The most distinctive feature of this site is an arginine: a long, positively charged side chain in a loop, next to a glutamate and a proline. A binder here has to satisfy that charge while also covering a greasy patch nearby. The target is a KTSC domain-containing protein from the Rhizobium/Agrobacterium group, and the binder is a nanobody, a single antibody domain that usually recognizes its target through three loops, CDR1, CDR2 and CDR3.

Every structure and every binding effect described here is a computed prediction; nothing has been measured.

Target sequence: MMPVTVKMSAWQQDQLVREPTLLTAVGLRETLLVTLDYDEARVNFVCRRVEETGTYELEGLPDTVVYTFEKILHS

Starting nanobody sequence: EVQLVESGGGLVQAGGSLGLSCSASGLILDLVANGWYRQAPGKQREFVARIVPSGRTEYADTVKGRFTISRDNAKNTVYLQMNSLKPEDTAVYYCSSLDLLGRDYWGQGTLVTVSS

Folding the sequences together gives this model.
């Protein structure tokens, strides 16, 4: 079982607002479930989209901070 | 730019009620954990209430049954309804948000004074 690394980024008006965070797949799930207490269906959806498509963007508006997740390949 | 702006503070008699609002710009509130904290003069800031993205709420023991936190996602606003107020509830109340990267955002605070 290979560990999966996910880059979590925050953007505002197409600019990074700080250094991205690298997480394991377990770390991403823990962040969403425990730190933010997202409901489990949302957590499962995000984690599956990142695994299957390699990227996912939480729904946002142009003026808001938008959160993205990117699976790191070749680690 | 992220801004949290509290409103609704004021002077109220013991036993009365007061509602606070926190309007957010630059954040989508249902993606982050939102809360209220308060700081009385000479004391440390203390947790009052929290609402998480799922809608689950948590309260400090000192306010359970008297205070209610809620969120209106369409207005991007978090509320704190305070009932059965006591003089010890006197404090500056701060709205806060905690995002996915662990960053805390804070408002400037709104003063609530409860007189006997």
């Amino acid at each position: 079982m290979m560990p999966v690394t996910v880059k979590m980024s925050a953007w505002q008006q197409d600019q990074l607002v700080r250094e991205p965070t690298l997480l394991t797949a377990v770390g991403l799930r823990e962040t969403l479930l425990v730190t933010l207490d997202y409901d489990e269906a949302r957590v499962n959806f995000v984690c599956r989209r990142v695994e299957e498509t390699g990227t996912y963007e939480l729904e946002g508006l142009p003026d808001t901070v938008v959160y993205t997740f990117e699976k790191i390949l070749h680690s | 730019e992220v801004q949290l702006v509290e409103s609704g503070g004021g002077l109220v008699q013991a036993g009365g009620s007061l509602g606070l609002s926190c309007s957010a710009s630059g954040l989508i509130l249902d993606l982050v954990a939102n809360g209220w904290y308060r700081q009385a003069p000479g004391k440390q800031r203390e947790f009052v209430a929290r609402i998480v993205p799922s809608g689950r709420t948590e309260y400090a023991d000192t306010v359970k049954g008297r205070f209610t936190i809620s969120r209106d996602n369409a207005k991007n606003t978090v509320y704190l309804q305070m009932n059965s107020l006591k003089p010890e509830d006197t404090a500056v109340y701060y709205c806060s948000s905690l995002d996915l990267l662990g960053r805390d955002y804070w408002g400037q605070g709104t003063l609530v004074t409860v007189s006997s």

Numbering runs sequentially along each chain as shown, not by an antibody scheme. The arginine is the target's Arg18. The greasy patch includes the target's Met8, Leu36, Tyr67 and Phe69. Beside it runs a polar stretch, Asp37, Tyr38 and Asp39, and a further loop spans Leu58 to Val65. Each trial changes one or two binder residues in the template, the best design so far.

## Trial 1: positions 31 and 100

Two changes are made together: leucine 31 to arginine in CDR1, and leucine 100 to phenylalanine in CDR3. The starting design has no reliable predicted pose, so what the two leucines touch cannot be stated.

The pair is predicted to be damaging, and the template stays as it was. The new design has no reliable pose either, so no contact explains the result. One change adds a positive charge and the other a bulky aromatic ring, and the trial cannot say which matters.

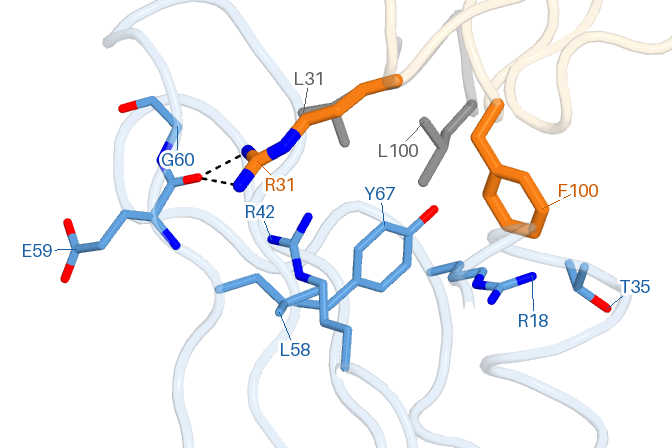
Leucine 31 to arginine and leucine 100 to phenylalanine, with the old side chains gray, the new ones orange and the target's residues, including Arg42, Leu58 and Tyr67, blue; the old binder is laid onto the new pose. These views use one predicted model apiece and draw its polar contacts as dashes; some don't hold up in repeat predictions, and the text doesn't count them.

## Trial 2: positions 53 and 101

Proline 53 in CDR2 changes to serine, and leucine 101 in CDR3 changes to arginine. The old contacts are again unknown, for want of a trustworthy pose.

Predicted binding is reduced, and neither change is kept. The contacts of the new residues are equally uncertain. The serine gives up a rigid, nonpolar residue and the arginine brings in charge, but the loss cannot be divided between them.

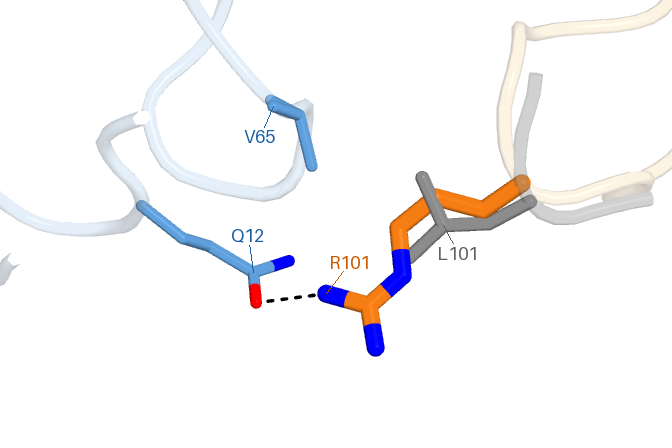
Proline 53 to serine and leucine 101 to arginine were made together; this close-up shows the change at 101 near the target's Gln12 and Val65, with the old binder laid onto the new pose.

## Trial 3: positions 98 and 101

Both changes fall in CDR3: leucine 98 to phenylalanine, and leucine 101 to valine. The template is still the starting design, so the contacts of the old leucines remain undefined.

Predicted affinity falls, and the template is unchanged. Both new residues are nonpolar, like the old ones, so the difference is mainly one of size and shape. Without a dependable pose, the cause stays open.

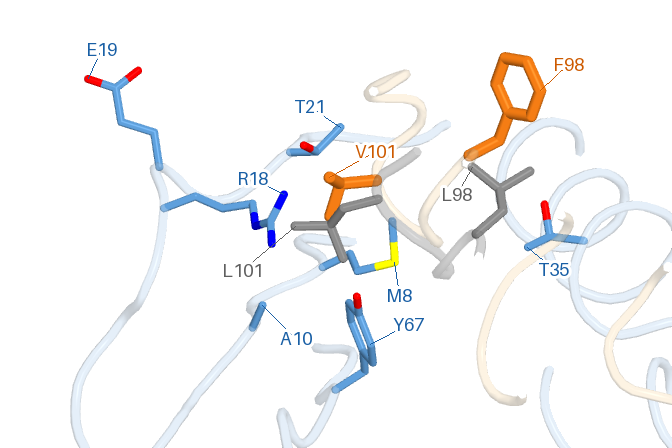
Leucine 98 to phenylalanine and leucine 101 to valine, drawn with target residues including Met8, Arg18 and Tyr67.

## Trial 4: position 52

A single change is made in CDR2: valine 52 to tyrosine. The small, nonpolar valine has no contacts that can be named with confidence.

The change is predicted to be strongly advantageous, and tyrosine 52 is carried forward. A confident pose now appears, in which Tyr52 rests against the target's Leu36 and Asp37. The likely reason is that tyrosine suits this mixed surface, offering a broad aromatic face and a polar hydroxyl where valine has only a small greasy side chain.

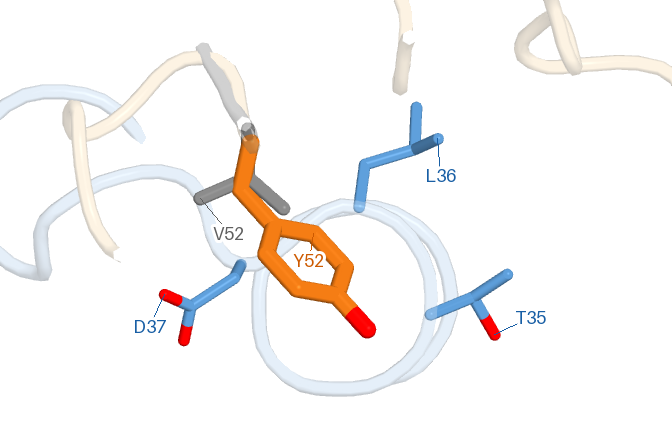
Valine 52 to tyrosine, beside the target's Thr35, Leu36 and Asp37.

## Trial 5: position 103

In CDR3, arginine 103 changes to tyrosine. In the template, the binder's Arg103 lies against the target's Arg18, one positive charge beside another.

Predicted affinity rises, and the tyrosine joins the template. Tyr103 still rests on Arg18. Around it, the binder's Asp99 now forms a salt bridge with Arg18 and Tyr105 hydrogen-bonds to it, while Leu100 loses its contact with the target's Leu32. A plausible reading is that an aromatic ring is a better neighbor for an arginine than a second positive charge.

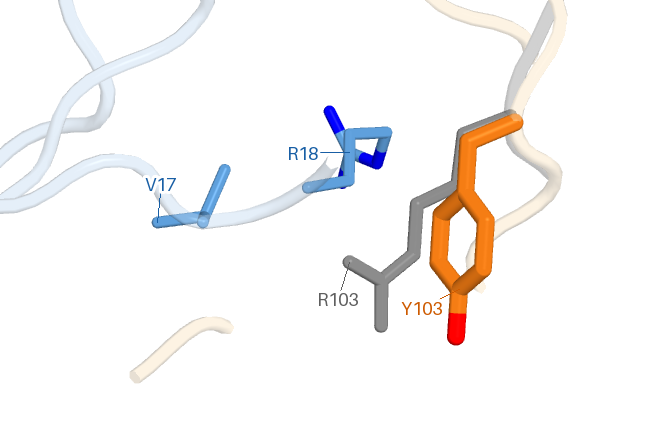
Arginine 103 to tyrosine, next to the target's Val17 and Arg18.

## Trial 6: position 101

Leucine 101 in CDR3 changes to tyrosine. Leu101 touches the target's Met8, Ser9, Ala10, Arg18 and Tyr67, a mixture of greasy and polar surface.

Predicted binding is essentially unchanged, so the template keeps its leucine. Tyr101 holds most of the old contacts, losing only Ser9, and its side chain hydrogen-bonds to the backbone of Met8 and Ala10. Elsewhere, the binder's Asp30 gains a salt bridge with the target's Arg42, and Asp99 no longer touches Tyr67. The new polar contacts may simply be offset by what is lost.

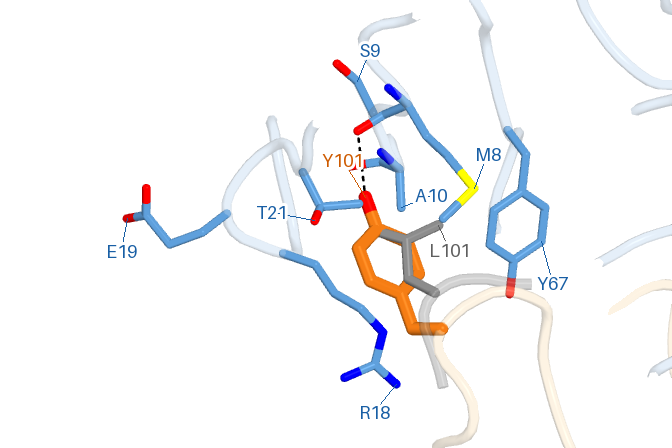
Leucine 101 to tyrosine, with the target's Met8, Ala10, Arg18 and Tyr67 among the residues drawn.

## Trial 7: positions 28 and 101

Two changes come together: isoleucine 28 to threonine in CDR1, and leucine 101 to glutamine in CDR3. Ile28 rests against the target's Gly60 and Thr64, and Leu101 covers Met8, Ser9, Ala10, Arg18 and Tyr67.

The pair is computed to be highly favorable, and both changes enter the template. Thr28 touches Gly60 and Leu61, and its side chain hydrogen-bonds to Thr64 and to the backbone of Leu61. Gln101 gives up part of the greasy contact, keeping Met8 and Arg18, but hydrogen-bonds to Arg18, Thr21 and the backbone of Glu19. The binder's Asn76 gains contact with Leu61, while Leu31 loses Tyr67. Both new side chains can answer polar groups that the old ones could not, which probably helps, though the gain cannot be assigned to either one.

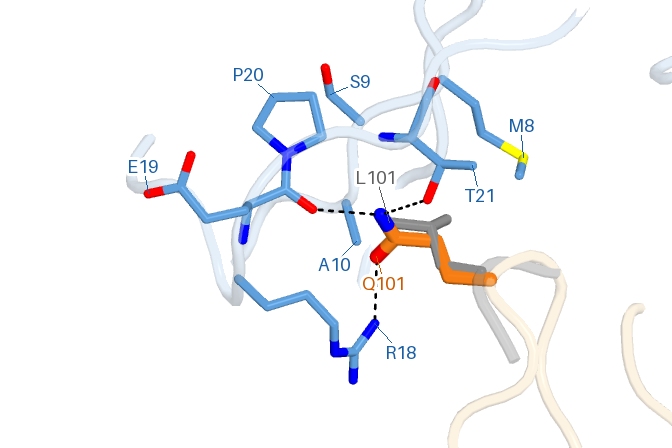
Isoleucine 28 to threonine and leucine 101 to glutamine were made together; this close-up shows the change at 101 with the target's Met8, Arg18, Glu19 and Thr21.

## Trial 8: position 99

Aspartate 99 in CDR3 changes to glutamine. Asp99 forms a salt bridge with the target's Arg18, and it both hydrogen-bonds to Tyr67 and rests against it.

The change is predicted to be damaging, and the aspartate stays. Gln99 keeps the hydrogen bond to Tyr67 but loses the salt bridge. There are scattered shifts too: Leu27, Pro53 and Leu100 gain contacts with Val65, Leu36 and Thr31, while Leu31, Tyr52 and Ser54 each lose one around Leu36 to Tyr38. The simplest inference is that a neutral side chain cannot replace the negative charge facing Arg18.

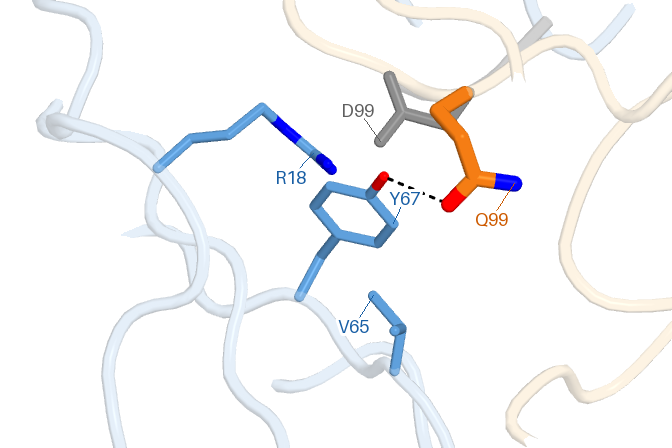
Aspartate 99 to glutamine, drawn with the target's Arg18, Val65 and Tyr67.

## Trial 9: position 103

Tyrosine 103 in CDR3 changes to aspartate. Tyr103 lies against Arg18, the residue that Asp99 already pairs with.

Predicted binding is reduced, and the tyrosine is retained. Asp103 does form a salt bridge with Arg18 and still touches it. Since Arg18 already has a charged partner, a second one perhaps adds less than the lost aromatic surface was worth.

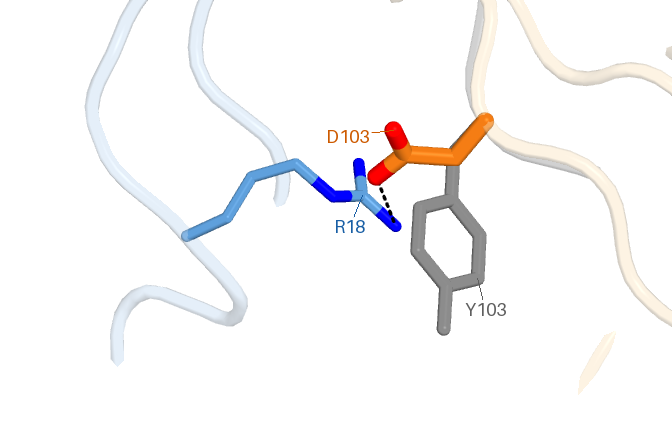
Tyrosine 103 to aspartate, beside the target's Arg18.

## Trial 10: positions 31 and 100

The changes are leucine 31 to isoleucine in CDR1 and leucine 100 to valine in CDR3. Leu31 rests on the target's Leu58, and its backbone hydrogen-bonds to Tyr38. Leu100 sits among Met8, Leu36, Tyr67 and Phe69, in the greasy patch.

The pair is predicted to be tolerated, with no real gain, so the template stands. Ile31 keeps the old contacts and adds Tyr67; Val100 keeps all four of its neighbors. The binder's Gln101 also gains a hydrogen bond to the backbone of Met8. Exchanging one aliphatic side chain for another preserves the chemistry, which fits the flat result.

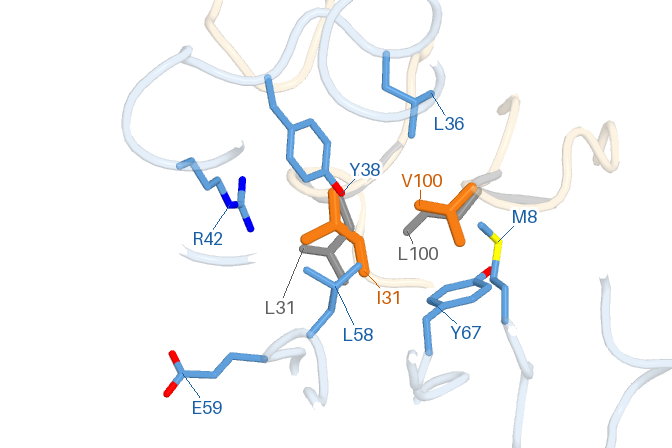
Leucine 31 to isoleucine and leucine 100 to valine, with the target's Met8, Leu36, Leu58 and Tyr67 among the residues drawn.

## Trial 11: positions 52 and 103

Tyrosine 52 in CDR2 changes to threonine, and tyrosine 103 in CDR3 changes to arginine. Tyr52 covers the target's Leu36 and Asp37; Tyr103 covers Arg18.

Predicted affinity falls sharply, and both tyrosines remain. Thr52 hydrogen-bonds to Asp37 and touches it, but no longer reaches Leu36. Arg103 makes only marginal contact with Arg18, and Leu100 loses Phe69. Two aromatic rings disappear at once and a like charge returns beside Arg18, so the loss is shared in unknown proportion.

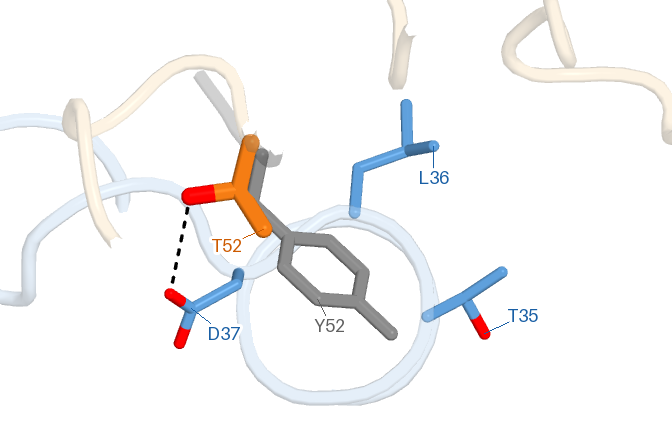
Tyrosine 52 to threonine and tyrosine 103 to arginine were made together; this close-up shows the change at 52 with the target's Thr35, Leu36 and Asp37.

## Trial 12: position 31

Leucine 31 in CDR1 changes to isoleucine, this time alone. The leucine touches Leu58 and makes a backbone hydrogen bond to Tyr38.

Predicted binding is about the same, and the template keeps leucine. Ile31 retains both interactions and adds contact with Tyr67. The two side chains are equally greasy and nearly equal in size, so a small effect is reasonable.

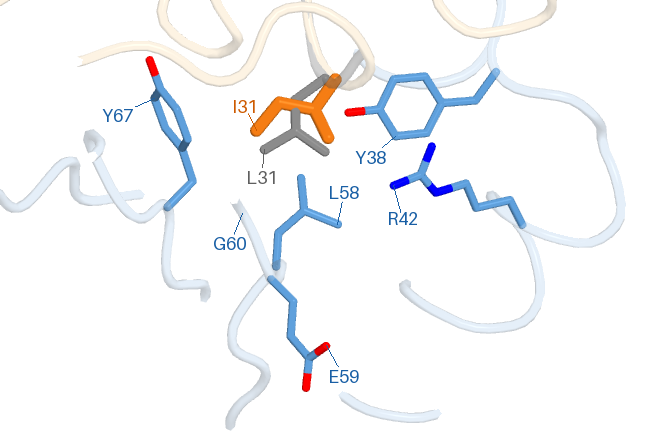
Leucine 31 to isoleucine, with the target's Tyr38, Leu58 and Tyr67 among the residues drawn.

## Trial 13: position 100

Here leucine 100 in CDR3 changes to valine by itself. The leucine lies among Met8, Leu36, Tyr67 and Phe69.

The change is computed to be neutral, and leucine stays in the template. Val100 meets the same four residues. Gln101 gains a hydrogen bond to the backbone of Met8, while Asn76 loses its contact with Leu61. A slightly smaller aliphatic side chain apparently still serves this patch.

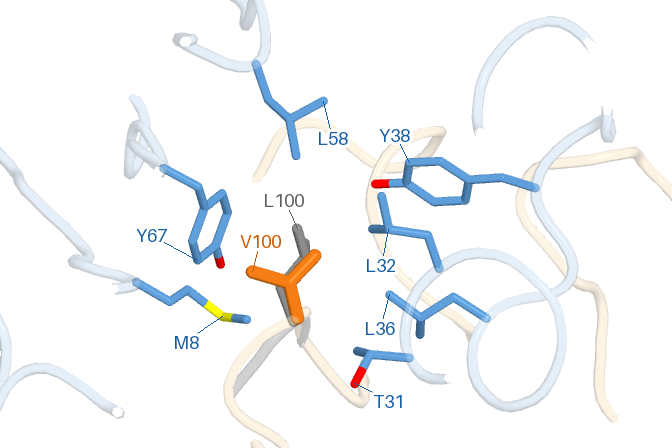
Leucine 100 to valine, with the target's Met8, Leu36, Leu58 and Tyr67 among the residues drawn.

## Trial 14: position 103

Tyrosine 103 in CDR3 changes to leucine. The tyrosine rests on Arg18.

This is predicted to be unfavorable, and the template is kept. Leu103 also touches Arg18, so contact alone does not account for the drop. The likely difference is aromaticity: leucine offers greasy bulk, but not a ring to set against the positive charge.

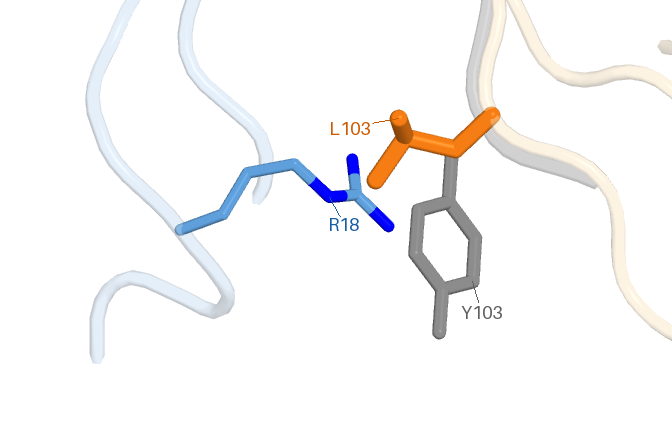
Tyrosine 103 to leucine, beside the target's Arg18.

## Trial 15: position 56

Arginine 56 in CDR2 changes to tyrosine. Arg56 touches the target's Asp37 and forms a salt bridge with it.

Predicted affinity holds steady, and the arginine remains. Tyr56 only grazes Asp37, and the salt bridge is gone. Other contacts rearrange: Leu27 gains Val65, Leu31 gains Tyr67 and Tyr52 gains Thr35, while Thr28 loses Leu61, Pro53 loses Tyr38, and Leu31 loses its backbone hydrogen bond. The salt bridge may contribute little, or these small gains may cover its loss.

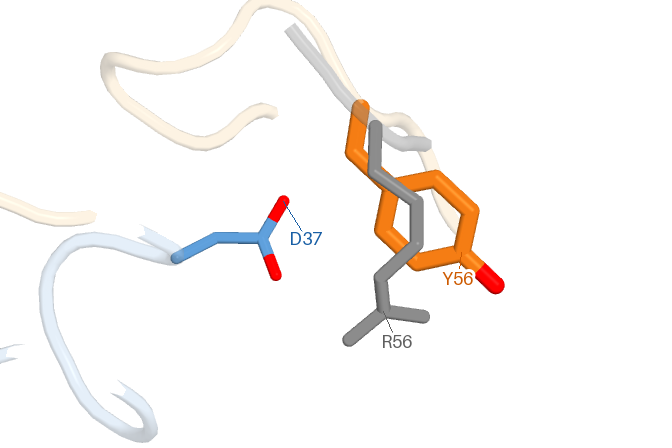
Arginine 56 to tyrosine, beside the target's Asp37.

## Trial 16: position 100

Leucine 100 in CDR3 changes to tyrosine. The leucine occupies the greasy patch formed by Met8, Leu36, Tyr67 and Phe69.

The change is predicted to be severely damaging, and it is not adopted. On paper Tyr100 does more: it keeps all four contacts, adds Leu32, Tyr38 and Leu58, and hydrogen-bonds to Tyr38. The contacts therefore do not explain the loss; a bulkier, more polar side chain may be a poor fit for a mostly nonpolar spot.

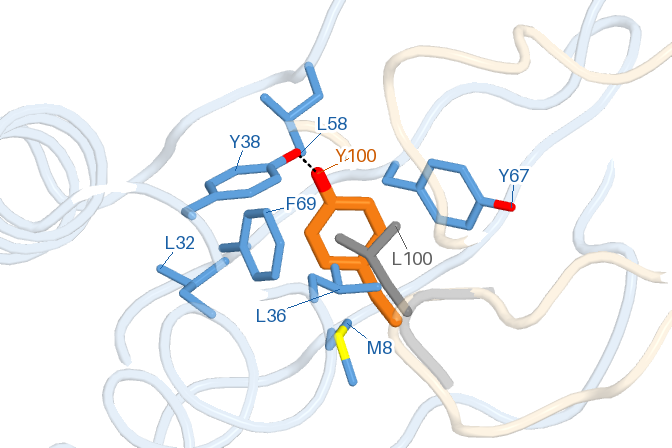
Leucine 100 to tyrosine, with the target's Met8, Leu36, Tyr38 and Phe69 among the residues drawn.

## Trial 17: positions 54 and 56

Both changes are in CDR2: serine 54 to lysine, and arginine 56 to tyrosine. Ser54 hydrogen-bonds to Asp37, to both its side chain and its backbone, and Arg56 forms a salt bridge with the same residue.

Predicted binding is greatly reduced, and the template is untouched. Lys54 merely rests against Asp37, and Tyr56 scarcely meets it. Because arginine 56 to tyrosine is neutral by itself, suspicion falls on the lysine, at least in this combination. Its positive charge seems not to make up for serine's lost hydrogen bonds.

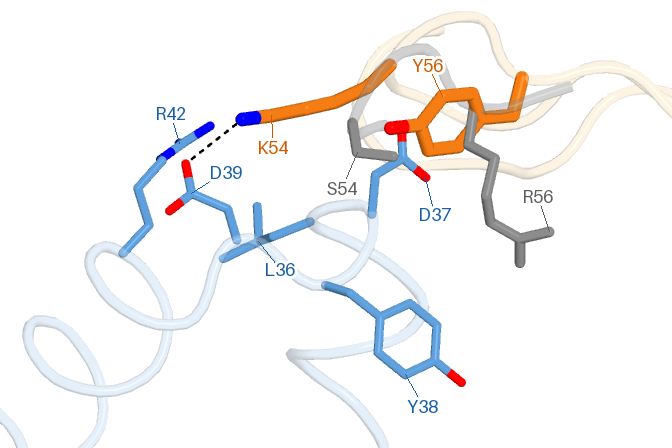
Serine 54 to lysine and arginine 56 to tyrosine, with the target's Leu36, Asp37 and Asp39 among the residues drawn.

## Trial 18: position 100

Leucine 100 in CDR3 changes to methionine. The leucine touches Met8, Leu36, Tyr67 and Phe69.

The change is predicted to be tolerated without benefit, so leucine stays. Met100 keeps all four contacts and adds Leu58. Methionine is flexible and largely nonpolar, which plausibly lets it stand in for leucine here.

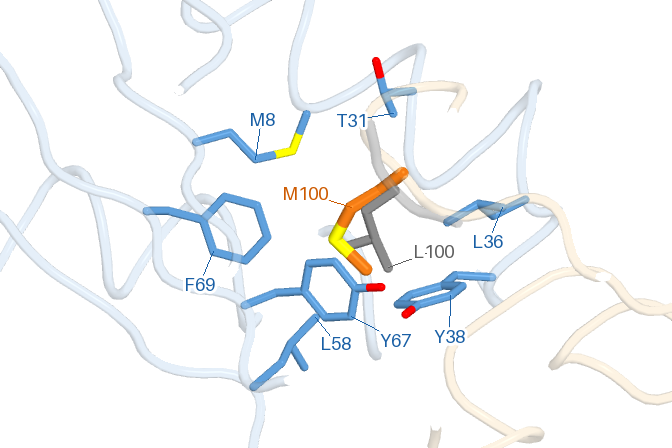
Leucine 100 to methionine, with the target's Met8, Leu36, Leu58 and Phe69 among the residues drawn.

## The final design

The best design is the one reached in trial 7. It carries four changes from the start: isoleucine 28 to threonine, valine 52 to tyrosine, leucine 101 to glutamine and arginine 103 to tyrosine. It is predicted to bind far better than the starting design, through a confidently modelled interface.

Final nanobody sequence: EVQLVESGGGLVQAGGSLGLSCSASGLTLDLVANGWYRQAPGKQREFVARIYPSGRTEYADTVKGRFTISRDNAKNTVYLQMNSLKPEDTAVYYCSSLDLQGYDYWGQGTLVTVSS

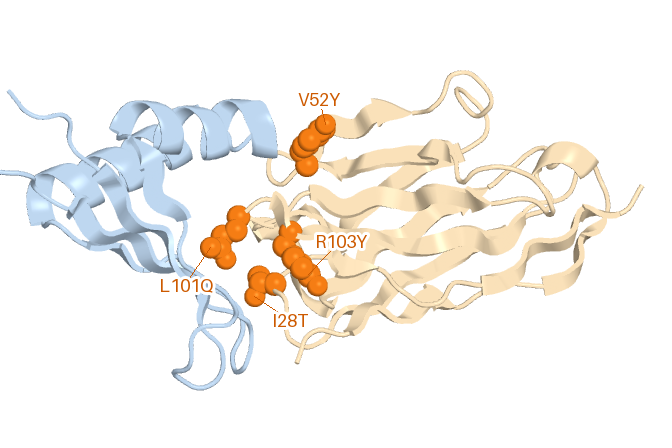
The whole final complex, with the target pale blue, the binder pale orange and the side chains that differ from the start shown as orange spheres.

## What this target wants from a binder

The predictions favor a binder that gives the target's Arg18 a negative charge and an aromatic ring. In this nanobody, aspartate 99 supplies the charge and tyrosine 103 the ring. At 103, leucine and aspartate are both predicted to be worse, and arginine is best avoided.

The greasy patch of Met8, Leu36, Tyr67 and Phe69 calls for a medium-sized, nonpolar side chain at position 100. Leucine, valine and methionine are predicted to be equivalent there, whereas tyrosine is strongly disfavored despite its extra contacts. Position 31 accepts leucine or isoleucine.

Around Leu36 and Asp37, tyrosine at 52 is strongly favored over valine, and a small serine at 54 looks preferable to lysine, though lysine was tried only alongside a second change. Position 56 is permissive: its salt bridge with Asp37 appears dispensable.

Threonine 28 and glutamine 101 together are predicted to help greatly, matching polar groups around Leu61, Thr64, Arg18, Glu19 and Thr21, but their separate shares are unknown. The broader lesson is that a longer list of contacts does not guarantee stronger predicted binding; the character of the side chain has to suit its surroundings.